Scientist: The target is a DUF6318 family protein from Actinomyces bovis, possibly a single domain of it: MDDNTPQGAAKSAQYFLKLYTYAFATGDTSQLAAMSDDECVFCNSVIGNVKQVHDPGGWADHWDFEIESTRYGKPENGEDYLIIEFTLTNPGTLLYQADGTSKQTDAEANQTLRISLAYASGRWTVRGGGNVK

The starting nanobody, numbered sequentially along its chain: QVQLVETGGGLVQPGGSLKLSCAASGSISSFFAMGWYRQAPGKQRELVATMQSSGTTYSEDSVKGRFTISRDNAKNTVYLQMNSLKPEDTAVYYCNALSLKDIFSSYWGQGTQVTVSS

Computed backbone of the complex, before any changes:
Amino acid sequence: MDDNTPQGAAKSAQYFLKLYTYAFATGDTSQLAAMSDDECVFCNSVIGNVKQVHDPGGWADHWDFEIESTRYGKPENGEDYLIIEFTLTNPGTLLYQADGTSKQTDAEANQTLRISLAYASGRWTVRGGGNVK
Amino acid sequence: QVQLVETGGGLVQPGGSLKLSCAASGSISSFFAMGWYRQAPGKQRELVATMQSSGTTYSEDSVKGRFTISRDNAKNTVYLQMNSLKPEDTAVYYCNALSLKDIFSSYWGQGTQVTVSS
């Protein structure tokens, strides 16, 4: 995943998704934050959402995104970041509240998720992301 | 898509009080939690207080005992009552919601400025 190639970027984006679900399950955002740009709005929203689950005393059951296809693209303006576009299924999970009750998140098939990454210092850093409809 | 709109910010003297409101454009029943973040100049955005759908609340240590989060489900509105305000509470305050429908989505308000100054 550390190769300066589209395949390296795609593997880094997959690892970000693993860290995403790991953070919700455990409350540990440190690895996700370490591969995220400080100005990444998407990354900061994920970290904030994990805190709203975990800081009061909740957690999520572990789950995984099911990646069905991966595409990559470059920005039209010639900038040095890559866009990795996943088509994926989110099977959903249970989010537990501090009082021990739970709520089911929606499952959704055929979501398109874009993640933008920049290569620097021998690694890919996530710069942004979000759903595309 | 749900929109969040903050109101209630302003200029206040140290020791004063403000009550912030965050109105959601749709039902808040689909949210796992709603909360308040703040961002001071040159600092990262930080969680201030959150309320889970069960009614359980959490506040950061720096505001514990001074800030209270509450809600009115009929109005789809979350409040932050801020008492004993200090200059270090000066920031833009943002409302945020964690949705059960799309956990990839970021639901932020536009922010409201709170300035604590003599």

Colleague: The structures and changes in binding are all predictions, not measurements.

Scientist: Is K101S, in the binder's CDR3, likely to hurt the interaction?

Colleague: No, predicted binding stays about the same. Lys101 rests against the target's Asp106, while serine hardly reaches it, so that contact seems to matter little. The starting design remains the running best.

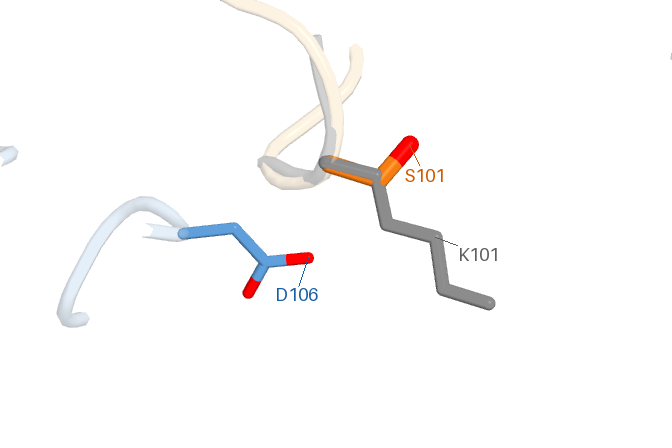
K101S beside target Asp106, with the old side chain gray, the new one orange and target residues blue. Dashes in these pictures mark polar contacts in a single prediction; the description keeps to bonds found in a majority of the models.

Scientist: Imagine a version differing only by D102Y, next door. How does its affinity compare?

Colleague: Predicted affinity is comparable, and the mutation is left behind. Asp102 hydrogen-bonds to the target's Asn131, whereas tyrosine only grazes the target's Glu108. New framework contacts may offset the lost bond.

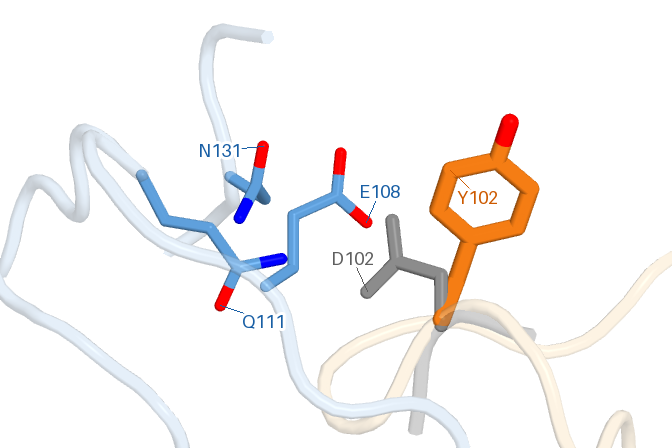
D102Y with target Glu108, Gln111 and Asn131.

Scientist: Would L98T, also in CDR3, help or hurt?

Colleague: It is predicted to hurt badly. Leu98 lies against the target's helical Asn49. Threonine keeps that contact and adds hydrogen bonds to target Asn49 and Gln52. I infer that these cannot replace a longer, nonpolar side chain, since polar groups must give up water to be buried. Leucine stays.

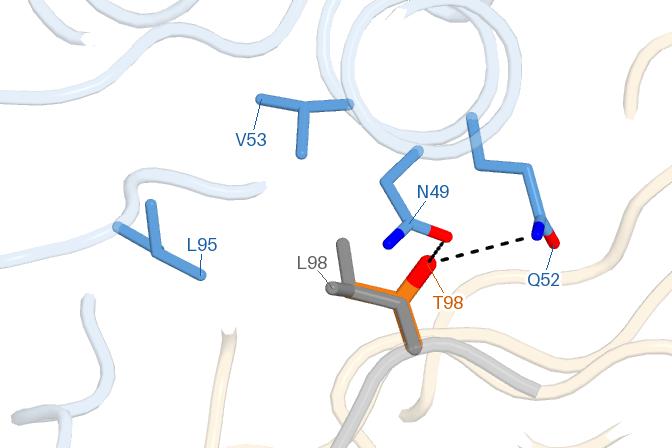
L98T with target Asn49, Gln52, Val53 and Leu95.

Scientist: Is Y58E, in CDR2, likely to weaken binding?

Colleague: No, it should help, and this design becomes the running best. Tyrosine and glutamate both touch the target's Asp55 and Pro56. Elsewhere, the binder's framework gains some contacts and loses others. None of this clearly explains the gain, especially with one acid now beside another.

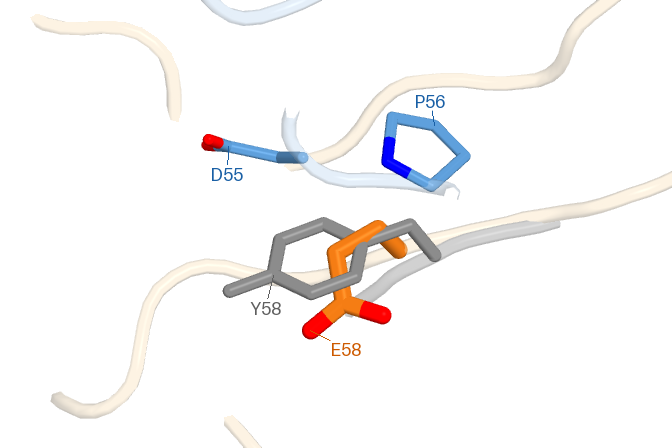
Y58E with target Asp55 and Pro56.

Scientist: How does the running best fare with G35L, in CDR1?

Colleague: Far worse in the predictions, so glycine stays. Gly35 sits just within reach of the target's Gln52, and with leucine no reliable bound arrangement emerges. There may be no room for a bulky side chain.

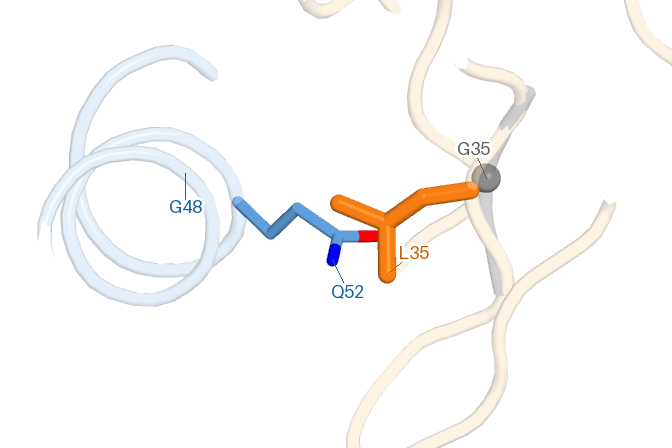
G35L laid onto the earlier design's pose, with target Gly48 and Gln52.

Scientist: Does F32W+K101R help or hurt?

Colleague: It hurts predicted binding severely, and both are dropped. In CDR1, Phe32 nestles against the target's Val53, Leu95, Tyr96 and Gln97. Tryptophan loses Tyr96, and the binder's Gln52 loses its hydrogen bond to the backbone of the target's Gln52. Arg101 adds a salt bridge to target Asp106. The larger ring may fit poorly, but this design cannot separate the two mutations.

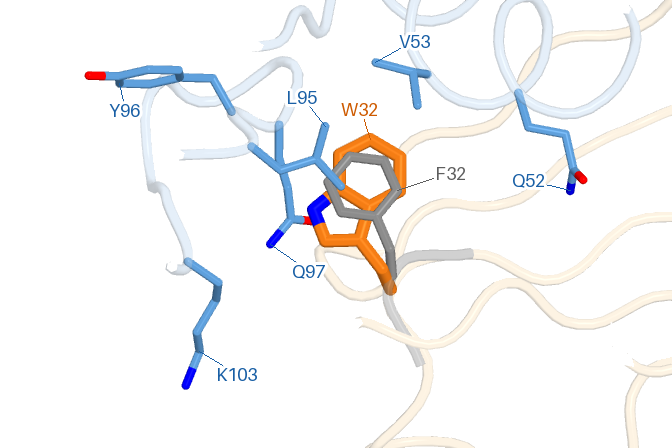
F32W with target Gln52, Val53, Leu95, Tyr96, Gln97 and Lys103.

Scientist: Is L100R+I103F, both in CDR3, likely to do harm?

Colleague: No, predicted binding is about level, and the running best stands. Arg100 gives up leucine's contact with target Thr105 and backbone bond to target Asp106, and puts positive charge near target Lys103. Phe103 trades isoleucine's side-chain contacts with target Tyr20, Trp63 and Thr105 for Phe65, Leu88, Gln111 and Asn131. Gains and losses may cancel.

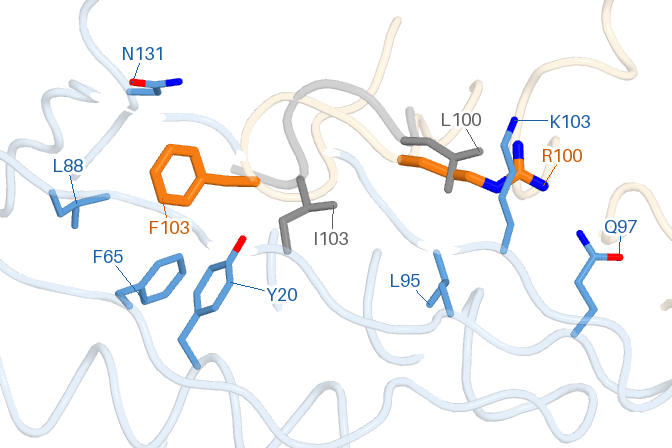
L100R+I103F with target Tyr20, Phe65, Leu88, Leu95, Gln97, Lys103 and Asn131.

Scientist: Suppose the only difference is L98M. How does affinity compare?

Colleague: Predicted affinity is higher, making this the running best. Methionine keeps leucine's contact with target Asn49 and also reaches Val53 on that helix. Together with the threonine result, this suggests the position rewards nonpolar reach.

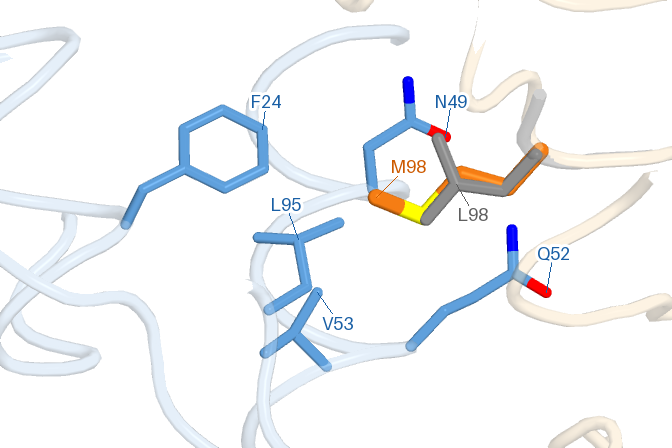
L98M with target Phe24, Asn49, Gln52, Val53 and Leu95.

Scientist: Would K101S+I103F help or hurt?

Colleague: Neither, by the predictions, so neither is kept. Ser101 touches target Asp106, which lysine now only skims. Phe103 moves from isoleucine's site to target Phe65, Leu113 and Asn131. Meanwhile the binder's Phe104 leaves target Phe42 and Phe65 for Phe24 and Trp63, so the two neighbors appear largely to exchange hydrophobic sites.

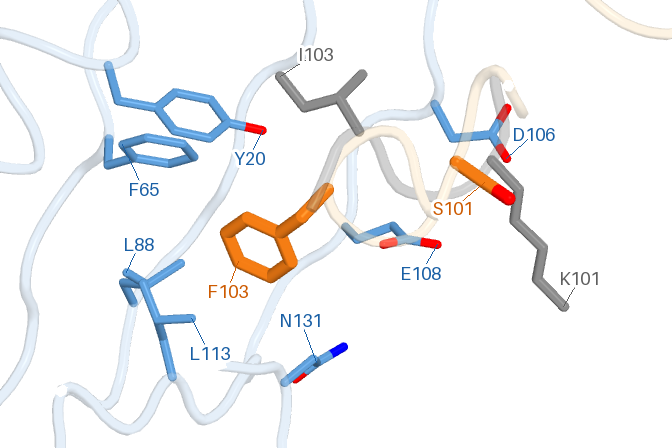
K101S+I103F with target Tyr20, Phe65, Leu88, Asp106, Glu108, Leu113 and Asn131.

Scientist: Is I103F alone likely to hurt?

Colleague: No, binding probably stays the same, and the running best is unchanged. Phenylalanine preserves the backbone hydrogen bond to target Tyr20 and covers target Phe65, Leu88, Gln111, Leu113 and Asn131. However, isoleucine's old packing goes, as does the backbone bond between binder Leu100 and target Asp106. It looks like an even trade.

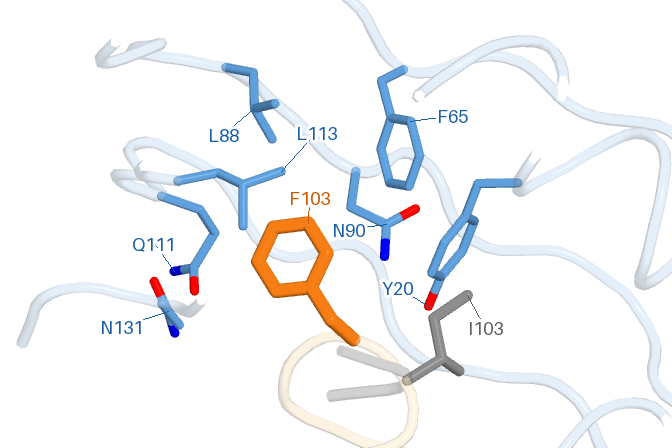
I103F with target Tyr20, Phe65, Leu88, Asn90, Gln111, Leu113 and Asn131.

Scientist: How does a version with just S106Q, late in CDR3, compare?

Colleague: Its predicted affinity is lower, so it is set aside. Ser106 hydrogen-bonds to target Asn49. Glutamine retains that bond, adds one to the backbone of target Ser45, and leans against both residues. Those extra contacts do not explain the decline.

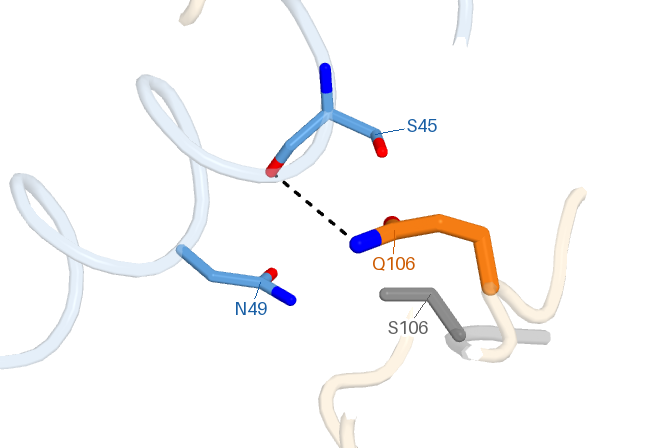
S106Q with target Ser45 and Asn49.

Scientist: Would Q52F, in the binder's CDR2, help or hurt?

Colleague: It is predicted to hurt greatly, leaving no dependable model of the complex. The binder's Gln52 hydrogen-bonds to the backbone of target Gln52, Val53 and Ala98, and lies against Pro56 and Gln97. A phenyl ring cannot make those bonds, which probably anchor the loop. Glutamine stays.

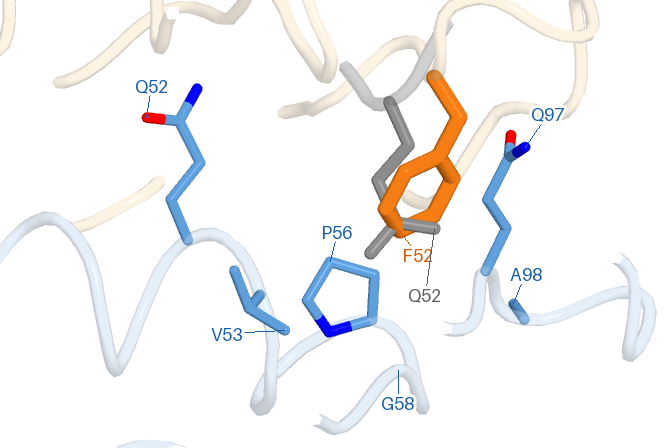
Q52F with target Gln52, Val53, Pro56, Gly58, Gln97 and Ala98.

Scientist: Is K101S likely to hurt the current running best?

Colleague: No, predicted binding again holds steady, and lysine remains. Both side chains merely brush target Asp106, which fits a position contributing little.

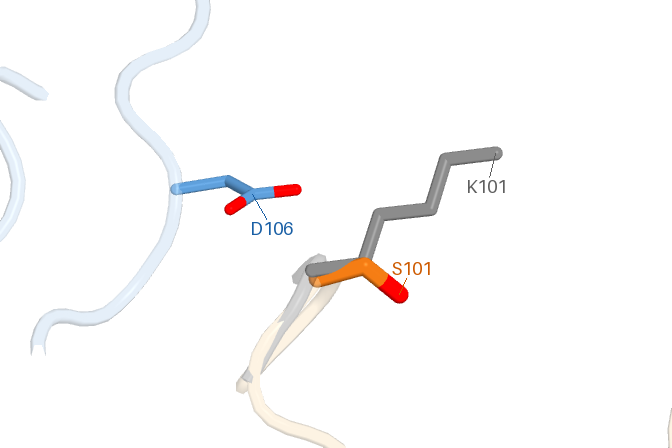
K101S with target Asp106.

Scientist: And if the only change is M34V, in CDR1?

Colleague: Expected affinity is roughly unchanged, so methionine stays. Either residue is only marginally in contact with target Gln52. This position usually faces into the nanobody's core, where another hydrophobic residue may serve.

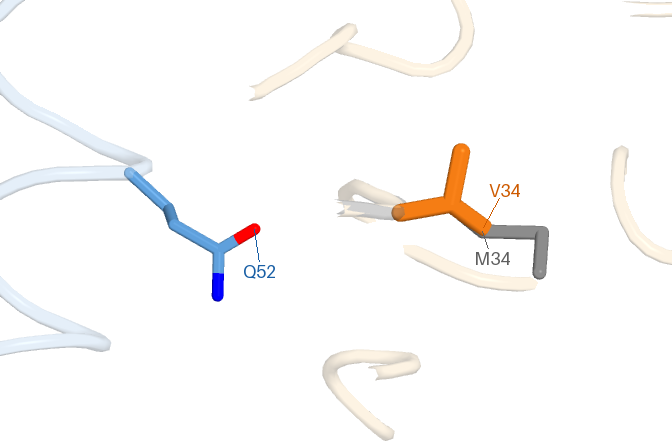
M34V with target Gln52.

Scientist: Does S53L, in CDR2, help or hurt?

Colleague: It hurts in the predictions and is discarded. Ser53 hydrogen-bonds to target Gln97 through both backbone and side chain. Leucine keeps only the backbone bond and touches target Lys103, apparently a poor substitute for the hydroxyl's bond.

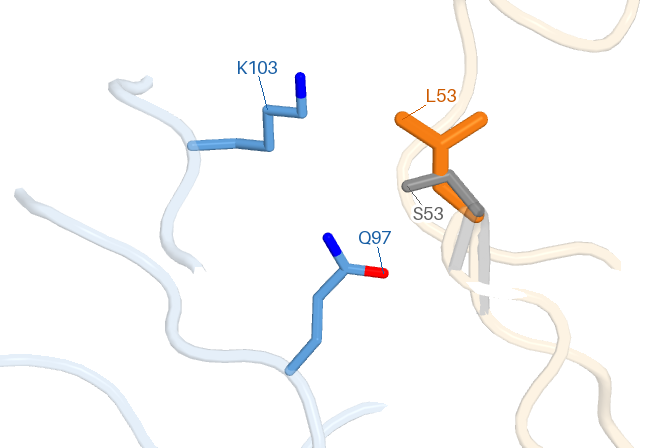
S53L with target Gln97 and Lys103.

Scientist: Is I103F+S106Q likely to weaken the interaction?

Colleague: No, it should strengthen it, and both enter the running best. Phe103 again settles among target Phe65, Leu88, Gln111, Leu113 and Asn131, while binder Phe104 gains target Phe24 and a backbone bond to Asn49. Gln106 keeps serine's bond to target Asn49 and rests against it and Ser45. Separately, I103F is neutral and S106Q unfavorable, so the predicted benefit needs both. Perhaps the rearranged loop accommodates glutamine better.

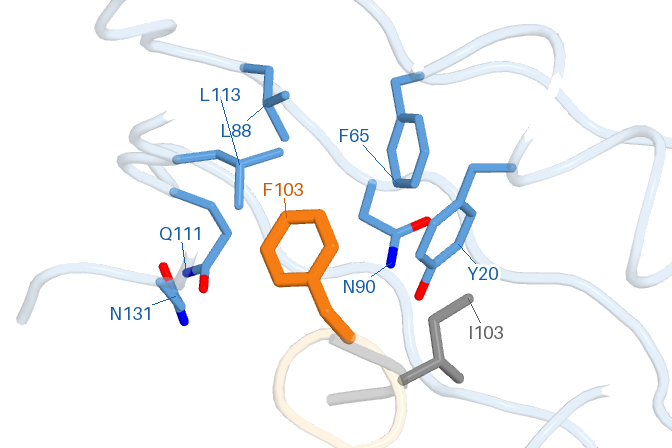
I103F with target Tyr20, Phe65, Leu88, Asn90, Gln111, Leu113 and Asn131.

Scientist: Imagine that design with F32M. How does its affinity compare?

Colleague: Predicted affinity is much lower, so phenylalanine stays. Methionine still meets target Val53, Leu95 and Gln97 but misses Tyr96, and the binder's Gln52 loses its bond to the target's Gln52 backbone. The tryptophan design shares both losses, suggesting that phenylalanine's shape matters here beyond its hydrophobicity.

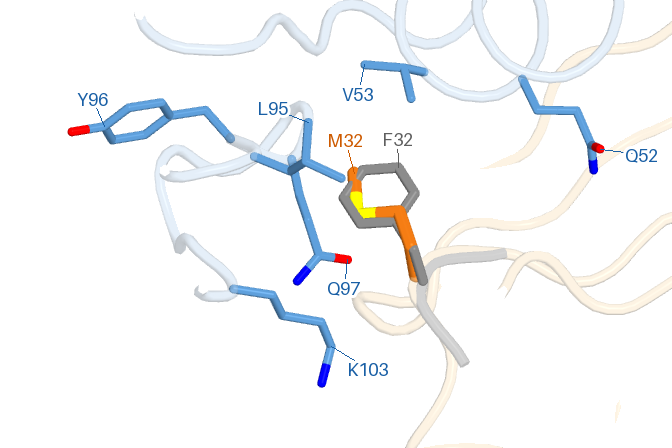
F32M with target Gln52, Val53, Leu95, Tyr96, Gln97 and Lys103.

Scientist: Would L100N help or hurt?

Colleague: It is expected to hurt, so leucine stays. Asparagine keeps the contact with target Lys103 and adds a hydrogen bond to the backbone of target Gln104. But binder Asp102 and Phe103 lose their backbone bonds to target Glu108 and Tyr20, respectively. The new bond may pull the loop out of position.

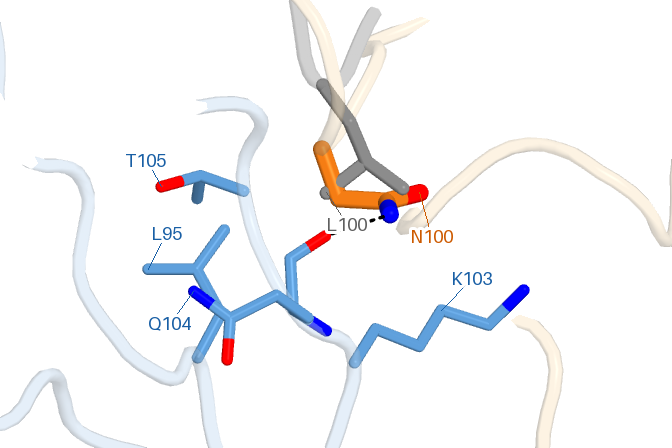
L100N with target Leu95, Lys103, Gln104 and Thr105.

Scientist: Which design is best overall?

Colleague: The one carrying Y58E+L98M+I103F+S106Q. It is predicted to bind far better than the start, with a confidently modelled interface: QVQLVETGGGLVQPGGSLKLSCAASGSISSFFAMGWYRQAPGKQRELVATMQSSGTTESEDSVKGRFTISRDNAKNTVYLQMNSLKPEDTAVYYCNAMSLKDFFSQYWGQGTQVTVSS

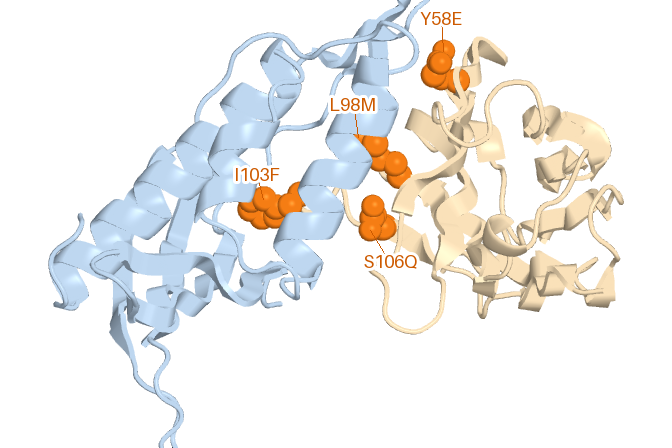
The final complex, with the target pale blue, the binder pale orange and side chains that differ from the start as orange spheres.

Scientist: So what does this target want from a binder?

Colleague: The predictions favor a close fit around the target's Asn49 to Val53 helical stretch and Leu95 to Ala98 segment. On the binder, that means phenylalanine at 32, glycine at 35, glutamine at 52 to bond with target backbone, serine at 53 for target Gln97, and long, nonpolar methionine at 98. Glutamate beats tyrosine at 58, for unclear reasons.

In CDR3, they favor leucine over asparagine at 100, and Phe103 and Phe104 covering the target's hydrophobic surface around Tyr20, Phe24, Trp63 and Phe65. Phe103 and Gln106 pay off only as a pair. Binder positions 34, 101 and 102 tolerate the single mutations tried.

They argue against bulk at 35, replacing the hydrogen-bonding side chains at 52 and 53 with hydrophobic ones, and exchanging Phe32. Added hydrogen bonds are no guarantee either: Thr98, Asn100 and Gln106 on its own each gain in that respect, yet lower predicted binding.